# Fv substitutions against a sulfurtransferase TusA family protein

Target, a sulfurtransferase TusA family protein (residues unprefixed): MATPEELSQLTPEKKVDARGTPCPGPLLEVKRAITSLSIGGVMELLSADESTNKDVPRWAKKMGHEYLGVVEEAGYWRIFVKRGK

Starting Fv (heavy chain H: and light chain L:, each numbered sequentially): VH: EVQLVQSGAEVKKPGSSVKVSCKASGGTFSDYAYSWVRQAPGQGLEWMGVILLFFDRTDYAQKFQGRVTITADESTSTAYMELSSLRSEDTAVYYCAREGERPSGFALAYWGQGTLVTVSS VL: NFMLTQPHSVSESPGKTVTISCTRSSGNIGFSFVQWYQQRPGSAPTTVIYRNNERPSGVPDRFSGSIDSSSNSASLTISGLKTEDEADYYCQSYDFSVKSWVFGGGTKLTVL

Nothing here has been measured at the bench: all structures and effects on binding are computed predictions.

## Step 1: H:L52T/H:F54L/L:F33P

H:L52T/H:F54L/L:F33P comes out far behind the starting design, the first reference, in the prediction. In the reference's CDR-H2, H:L52 rests on P24 and H:F54 lies against K31, W59 and M63. In CDR-L1, L:F33 touches G20 and shares a backbone hydrogen bond with it.

The variant cannot be placed reliably on the target. Threonine offers less nonpolar surface than leucine, while proline restricts the backbone and has no amide hydrogen to donate. Either could contribute, but this step does not separate the substitutions.

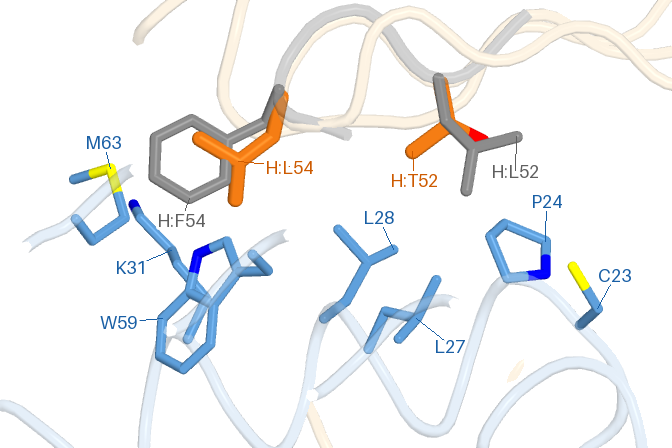
H:F54L and H:L52T near target P24, K31, W59 and M63, with old side chains gray, new ones orange and target residues blue. In every panel, a dashed line is a polar contact in that particular model; a bond that most other predictions lack is treated as absent in the text.

## Step 2: L:S32L/L:F33L/L:F96I

Predicted affinity decreases with L:S32L/L:F33L/L:F96I, so the reference stays. Before the change, L:S32 only grazes G20 and P22, L:F33 holds G20, and L:F96 in CDR-L3 covers P22 and D49.

The variant's position is too uncertain to assign contacts. Flat aromatic rings may fit this glycine- and proline-rich target loop better than branched side chains do, or leucine may be too bulky in place of serine.

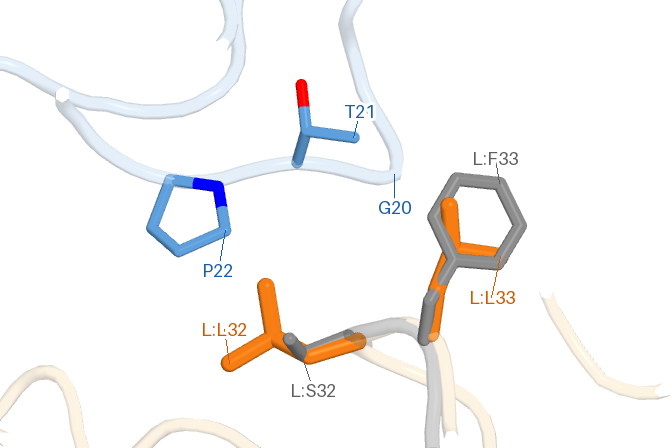
L:F33L and L:S32L beside target G20, T21 and P22.

## Step 3: L:W101I

On its own, L:W101I is expected to hurt badly, and it is not kept. The CDR-L3 tryptophan sits against P22, and with isoleucine there is no dependable model of the complex. Proline rings stack well on aromatic faces, so the broad indole probably supplies a platform that isoleucine cannot. It may also support the neighbouring binder loops.

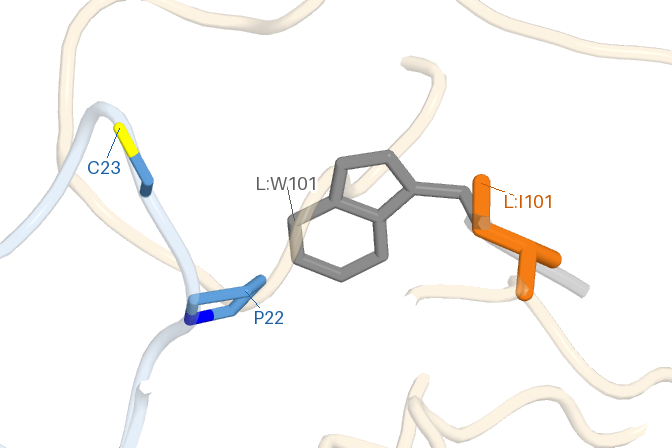
L:W101I with target P22 and C23.

## Step 4: H:D56W

H:D56W leaves predicted affinity about where it was, and the reference is unchanged. The CDR-H2 aspartate lies just within reach of R58 and K62, whereas tryptophan settles against K62. The position evidently has room for a large ring, but the added contact brings no clear benefit, perhaps because it replaces a charge suited to these basic neighbours.

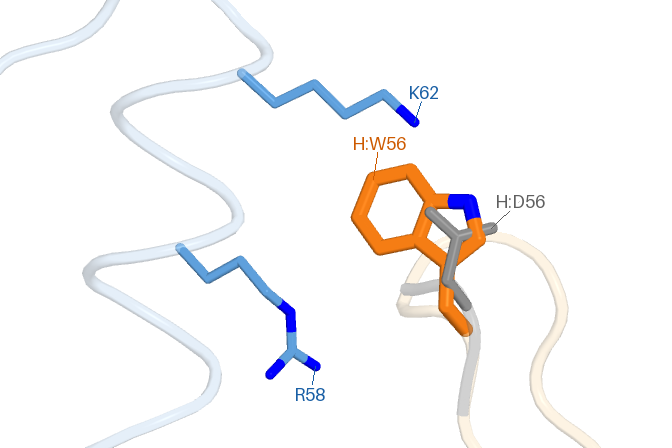
H:D56W next to target R58 and K62.

## Step 5: H:F54L

Taken alone, H:F54L runs about level with the reference in silico and is not carried forward. Leucine keeps the contact with W59 while giving up those with K31 and M63. Hydrophobic cover of W59 may therefore be the main job here. The result also suggests that the loss in step 1 arises from the other substitutions or from the combination.

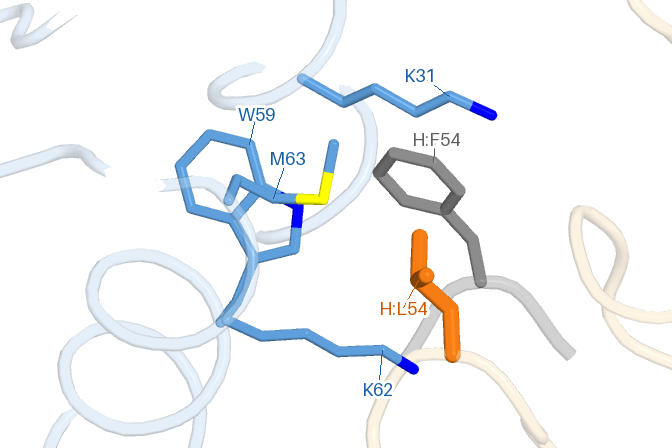
H:F54L among target K31, W59, K62 and M63.

## Step 6: H:E99Y/H:R102T

The modelled interaction is essentially as strong with H:E99Y/H:R102T as without, so the reference stands. Both positions belong to CDR-H3. H:E99 touches L28, and the tyrosine meets P24 instead.

H:T102 preserves the arginine's contacts with E29 and R32 while removing a positive charge close to R32. That might seem favorable, but any relief is either small or offset by the accompanying substitution.

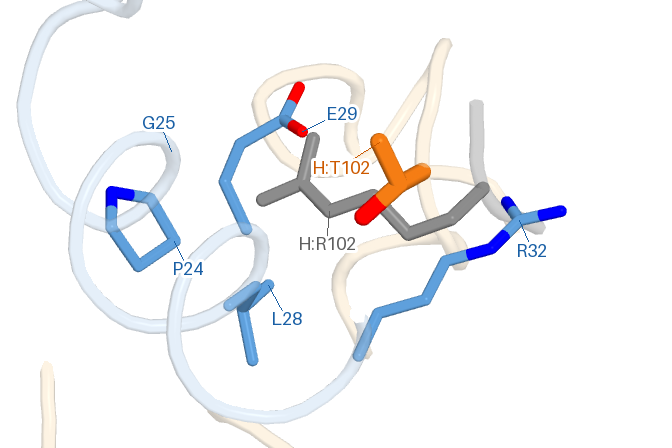
H:R102T near target L28, E29 and R32.

## Step 7: H:F55Y/L:Y94V/L:W101I

H:F55Y/L:Y94V/L:W101I underperforms by a wide margin in silico and is dropped. In the reference, H:F55 of CDR-H2 lies on L27 and W59, with a backbone hydrogen bond to R58. The CDR-L3 rings L:Y94 and L:W101 both meet P22.

No trustworthy arrangement emerges for the variant. L:W101I causes a large predicted loss alone and could account for this one, so little can be concluded about the other substitutions.

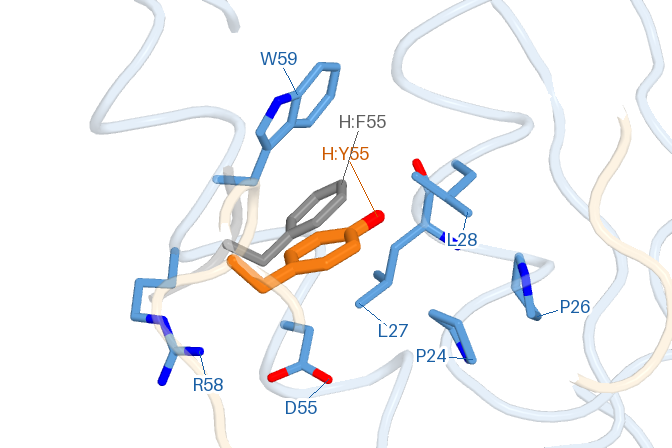
H:F55Y, overlaid on the reference pose, with target L27, D55, R58 and W59.

## Step 8: H:F55V

With H:F55V, predicted affinity increases, and the variant becomes the reference. Valine touches target D55 in place of the phenylalanine's contacts with L27, W59 and R58. Next door, H:F54 picks up P24 and L27, while H:R57 loses its contact with C23 and its hydrogen bond to S51.

The smaller side chain may let CDR-H2 settle differently, with H:F54 taking over part of the hydrophobic patch. Given the mix of gains and losses, that explanation is tentative.

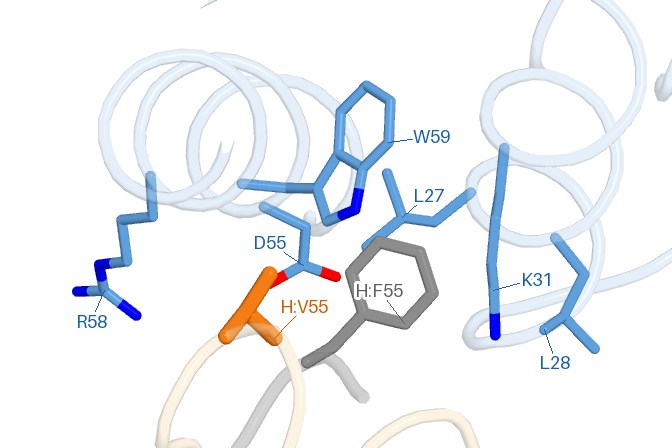
H:F55V with target L27, D55, R58 and W59.

## Step 9: H:P103G

The modelled interaction gets weaker with H:P103G, so proline is retained. This CDR-H3 residue only brushes E29, and glycine is similarly marginal against E29 and R32. Nearby, however, the backbone hydrogen bond from H:G105 to T21 disappears. Proline probably helps hold the loop in a shape that flexible glycine maintains less well.

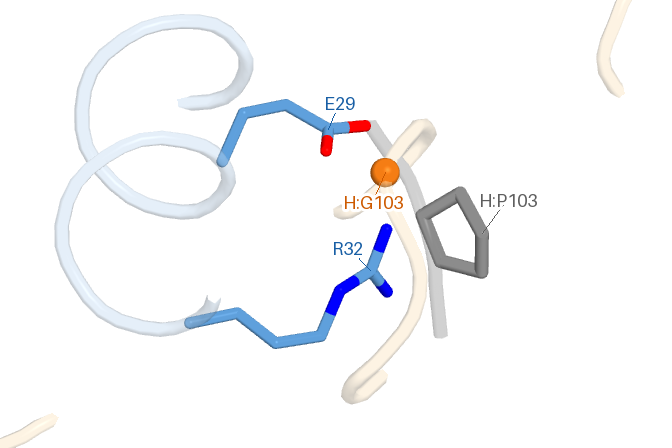
H:P103G beside target E29 and R32.

## Step 10: H:R57K/H:F106L/L:Y94G

H:R57K/H:F106L/L:Y94G comes out ahead in the prediction and is adopted as the reference. In CDR-H2, lysine keeps the arginine's salt bridge to D55 and also lies against that residue. In CDR-H3, leucine reaches T21 and G25, where phenylalanine had no consistent partner. L:G94 largely gives up the tyrosine's hold on P22.

Elsewhere, H:F54 trades P24 for L28 and K31, and L:R51 gains a hydrogen bond to the D17 backbone. H:V55 leaves D55, and H:G105 loses its bond to T21. Removing bulky rings may let the loops reseat, but no single substitution can take the credit.

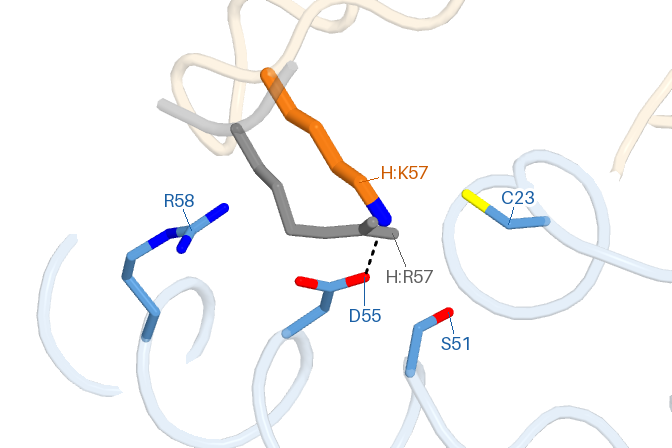
H:R57K near target C23, S51, D55 and R58.

## Step 11: H:F54K/H:E99R/H:G105L

Predicted affinity decreases sharply for H:F54K/H:E99R/H:G105L, which is not kept. In the reference, H:F54 spans L27, L28, K31 and W59, H:E99 touches L28, and H:G105 makes a backbone hydrogen bond to E29.

The variant has no reliable binding geometry, leaving only chemical inference. Lysine and arginine bring positive charge toward a helix already carrying K31 and R32, and lysine is a poor substitute on a hydrophobic patch. Leucine may also strain CDR-H3 where glycine fits.

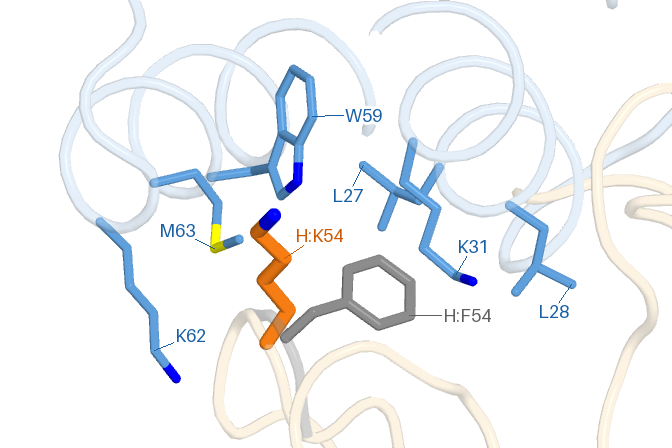
H:F54K, overlaid on the reference pose, with target L27, L28, K31 and W59.

## Step 12: H:V55F/H:E99D

H:V55F/H:E99D outperforms the reference in silico and replaces it. By this stage H:V55 touches W59 and makes a backbone hydrogen bond to R58. The restored phenylalanine keeps both and extends across L27, V30 and K31. H:D99 retains the glutamate's contact with L28 and adds salt bridges to K31 and R32, suggesting that the shorter acid positions its charge better.

H:F54 shifts from L27 and L28 toward M63, H:D56 meets K62, H:K57 meets L27, and H:L106 leaves T21. Since valine is favored in step 8, either the preference at H:55 depends on its surroundings or H:E99D outweighs a cost of the ring.

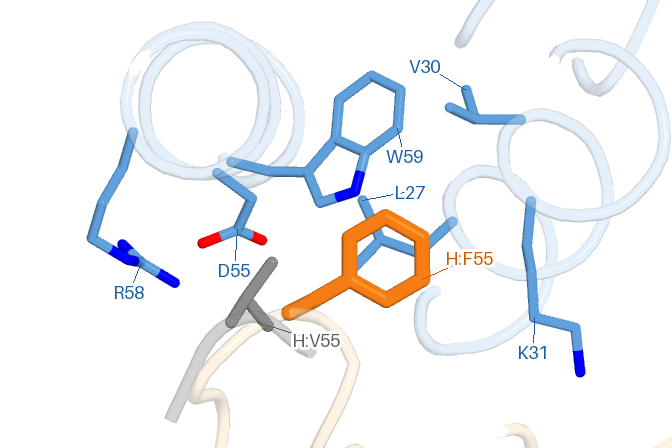
H:V55F among target L27, V30, K31, R58 and W59.

## Step 13: L:R51D/L:D95Y/L:F96Y

The modelled interaction gets much weaker with L:R51D/L:D95Y/L:F96Y, and the reference holds. L:R51 in CDR-L2 skims E29, whereas aspartate makes no lasting contact. L:95 in CDR-L3 stays at the fringe of P22. L:Y96 keeps T21, P22 and A48, loses D49, and hydrogen-bonds to the backbone of R19, G20 and T21.

Meanwhile, the bonds from H:G100 to R32 and from L:S32 to G20 vanish. The new hydrogen bonds may not repay those losses, and an acid near E29 could add repulsion.

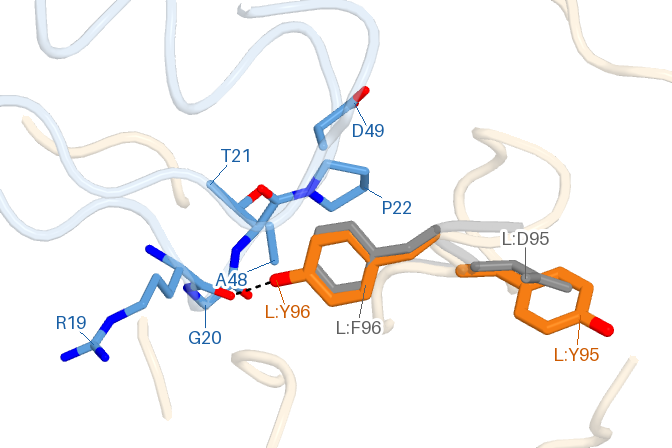
L:F96Y and L:D95Y with target R19, G20, T21, P22, A48 and D49.

## Step 14: H:Y32L/H:L53Y/H:G105S

H:Y32L/H:L53Y/H:G105S is expected to hurt and is set aside. In CDR-H1, H:32 exchanges a faint contact with K31 for one with L28. H:53 and H:105 lose their light touches on K62 and T21, respectively.

The clearer changes are indirect: H:F55 and H:D56 lose their backbone hydrogen bonds to R58, and H:D56 no longer rests on K62. One or more of these peripheral substitutions may displace CDR-H2.

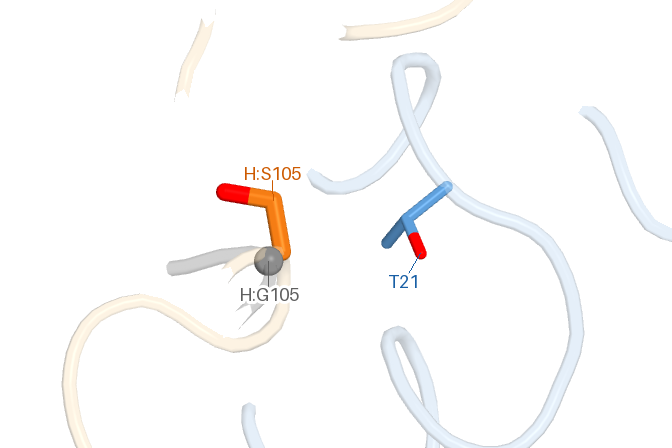
H:G105S beside target T21.

## Step 15: L:S32T/L:G94D

L:S32T/L:G94D falls far behind in the prediction and is not adopted. L:S32 hydrogen-bonds to the G20 backbone, while threonine hardly reaches that residue. Aspartate at L:94 contacts P22 more closely than glycine does, but sets a charge against a nonpolar ring.

The hydrogen bonds from L:W101 to C23 and from H:D56 to R58 are also lost. Crowding or charge burial around the target loop may be disturbing the wider interface.

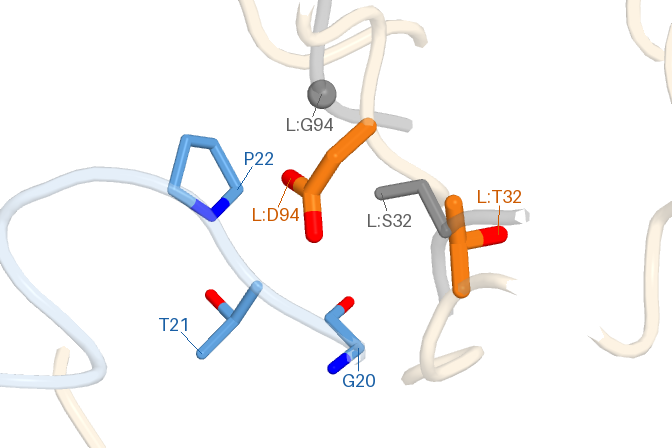
L:G94D and L:S32T near target G20, T21 and P22.

## The final design: H:R57K/H:E99D/H:F106L/L:Y94G

The reference from step 12 is the best design overall. It comes out far ahead of the start in the prediction, with a confidently modelled interface and H:55 back at its original phenylalanine.

Final sequence: VH: EVQLVQSGAEVKKPGSSVKVSCKASGGTFSDYAYSWVRQAPGQGLEWMGVILLFFDKTDYAQKFQGRVTITADESTSTAYMELSSLRSEDTAVYYCARDGERPSGLALAYWGQGTLVTVSS VL: NFMLTQPHSVSESPGKTVTISCTRSSGNIGFSFVQWYQQRPGSAPTTVIYRNNERPSGVPDRFSGSIDSSSNSASLTISGLKTEDEADYYCQSGDFSVKSWVFGGGTKLTVL

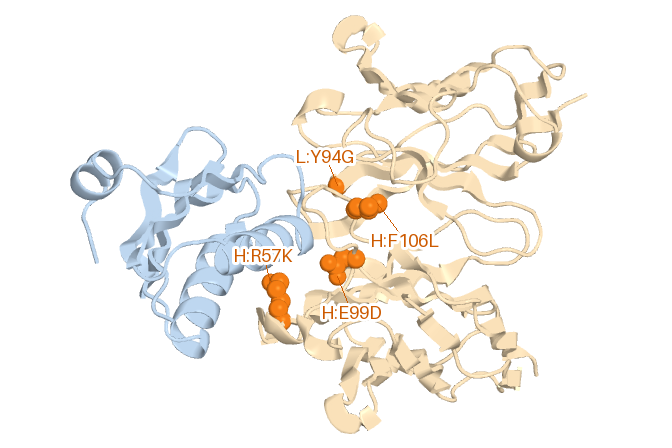
The whole final complex, with the target pale blue, the binder pale orange and side chains that differ from the start as orange spheres.

## What this target wants from a binder

Along target G20 to P24, the predictions favor aromatic side chains and hydrogen bonds to the backbone. L:W101, which covers P24 and bonds to C23 in the final design, has the clearest individual support. L:F33, L:F96 and the small polar L:S32 line the same stretch, with H:L52 on P24 and L27, though these are only changed in combinations.

On the target's helices, the predictions favor hydrophobic residues at H:54 and H:55 near L27 and W59. Phenylalanine or leucine serves at H:54, and phenylalanine or valine at H:55, possibly depending on context. Complementary charges surround them: H:D99 faces K31 and R32, H:K57 faces D55, and the more tolerant H:D56 faces K62.

The predictions also favor keeping H:P103, and accept the smaller H:L106 and L:G94 alongside H:K57. They disfavor trading L:W101 for isoleucine, as well as combinations that add positive charge near K31 and R32, put an acid against P22, or break the hydrogen bonds to G20 and R58.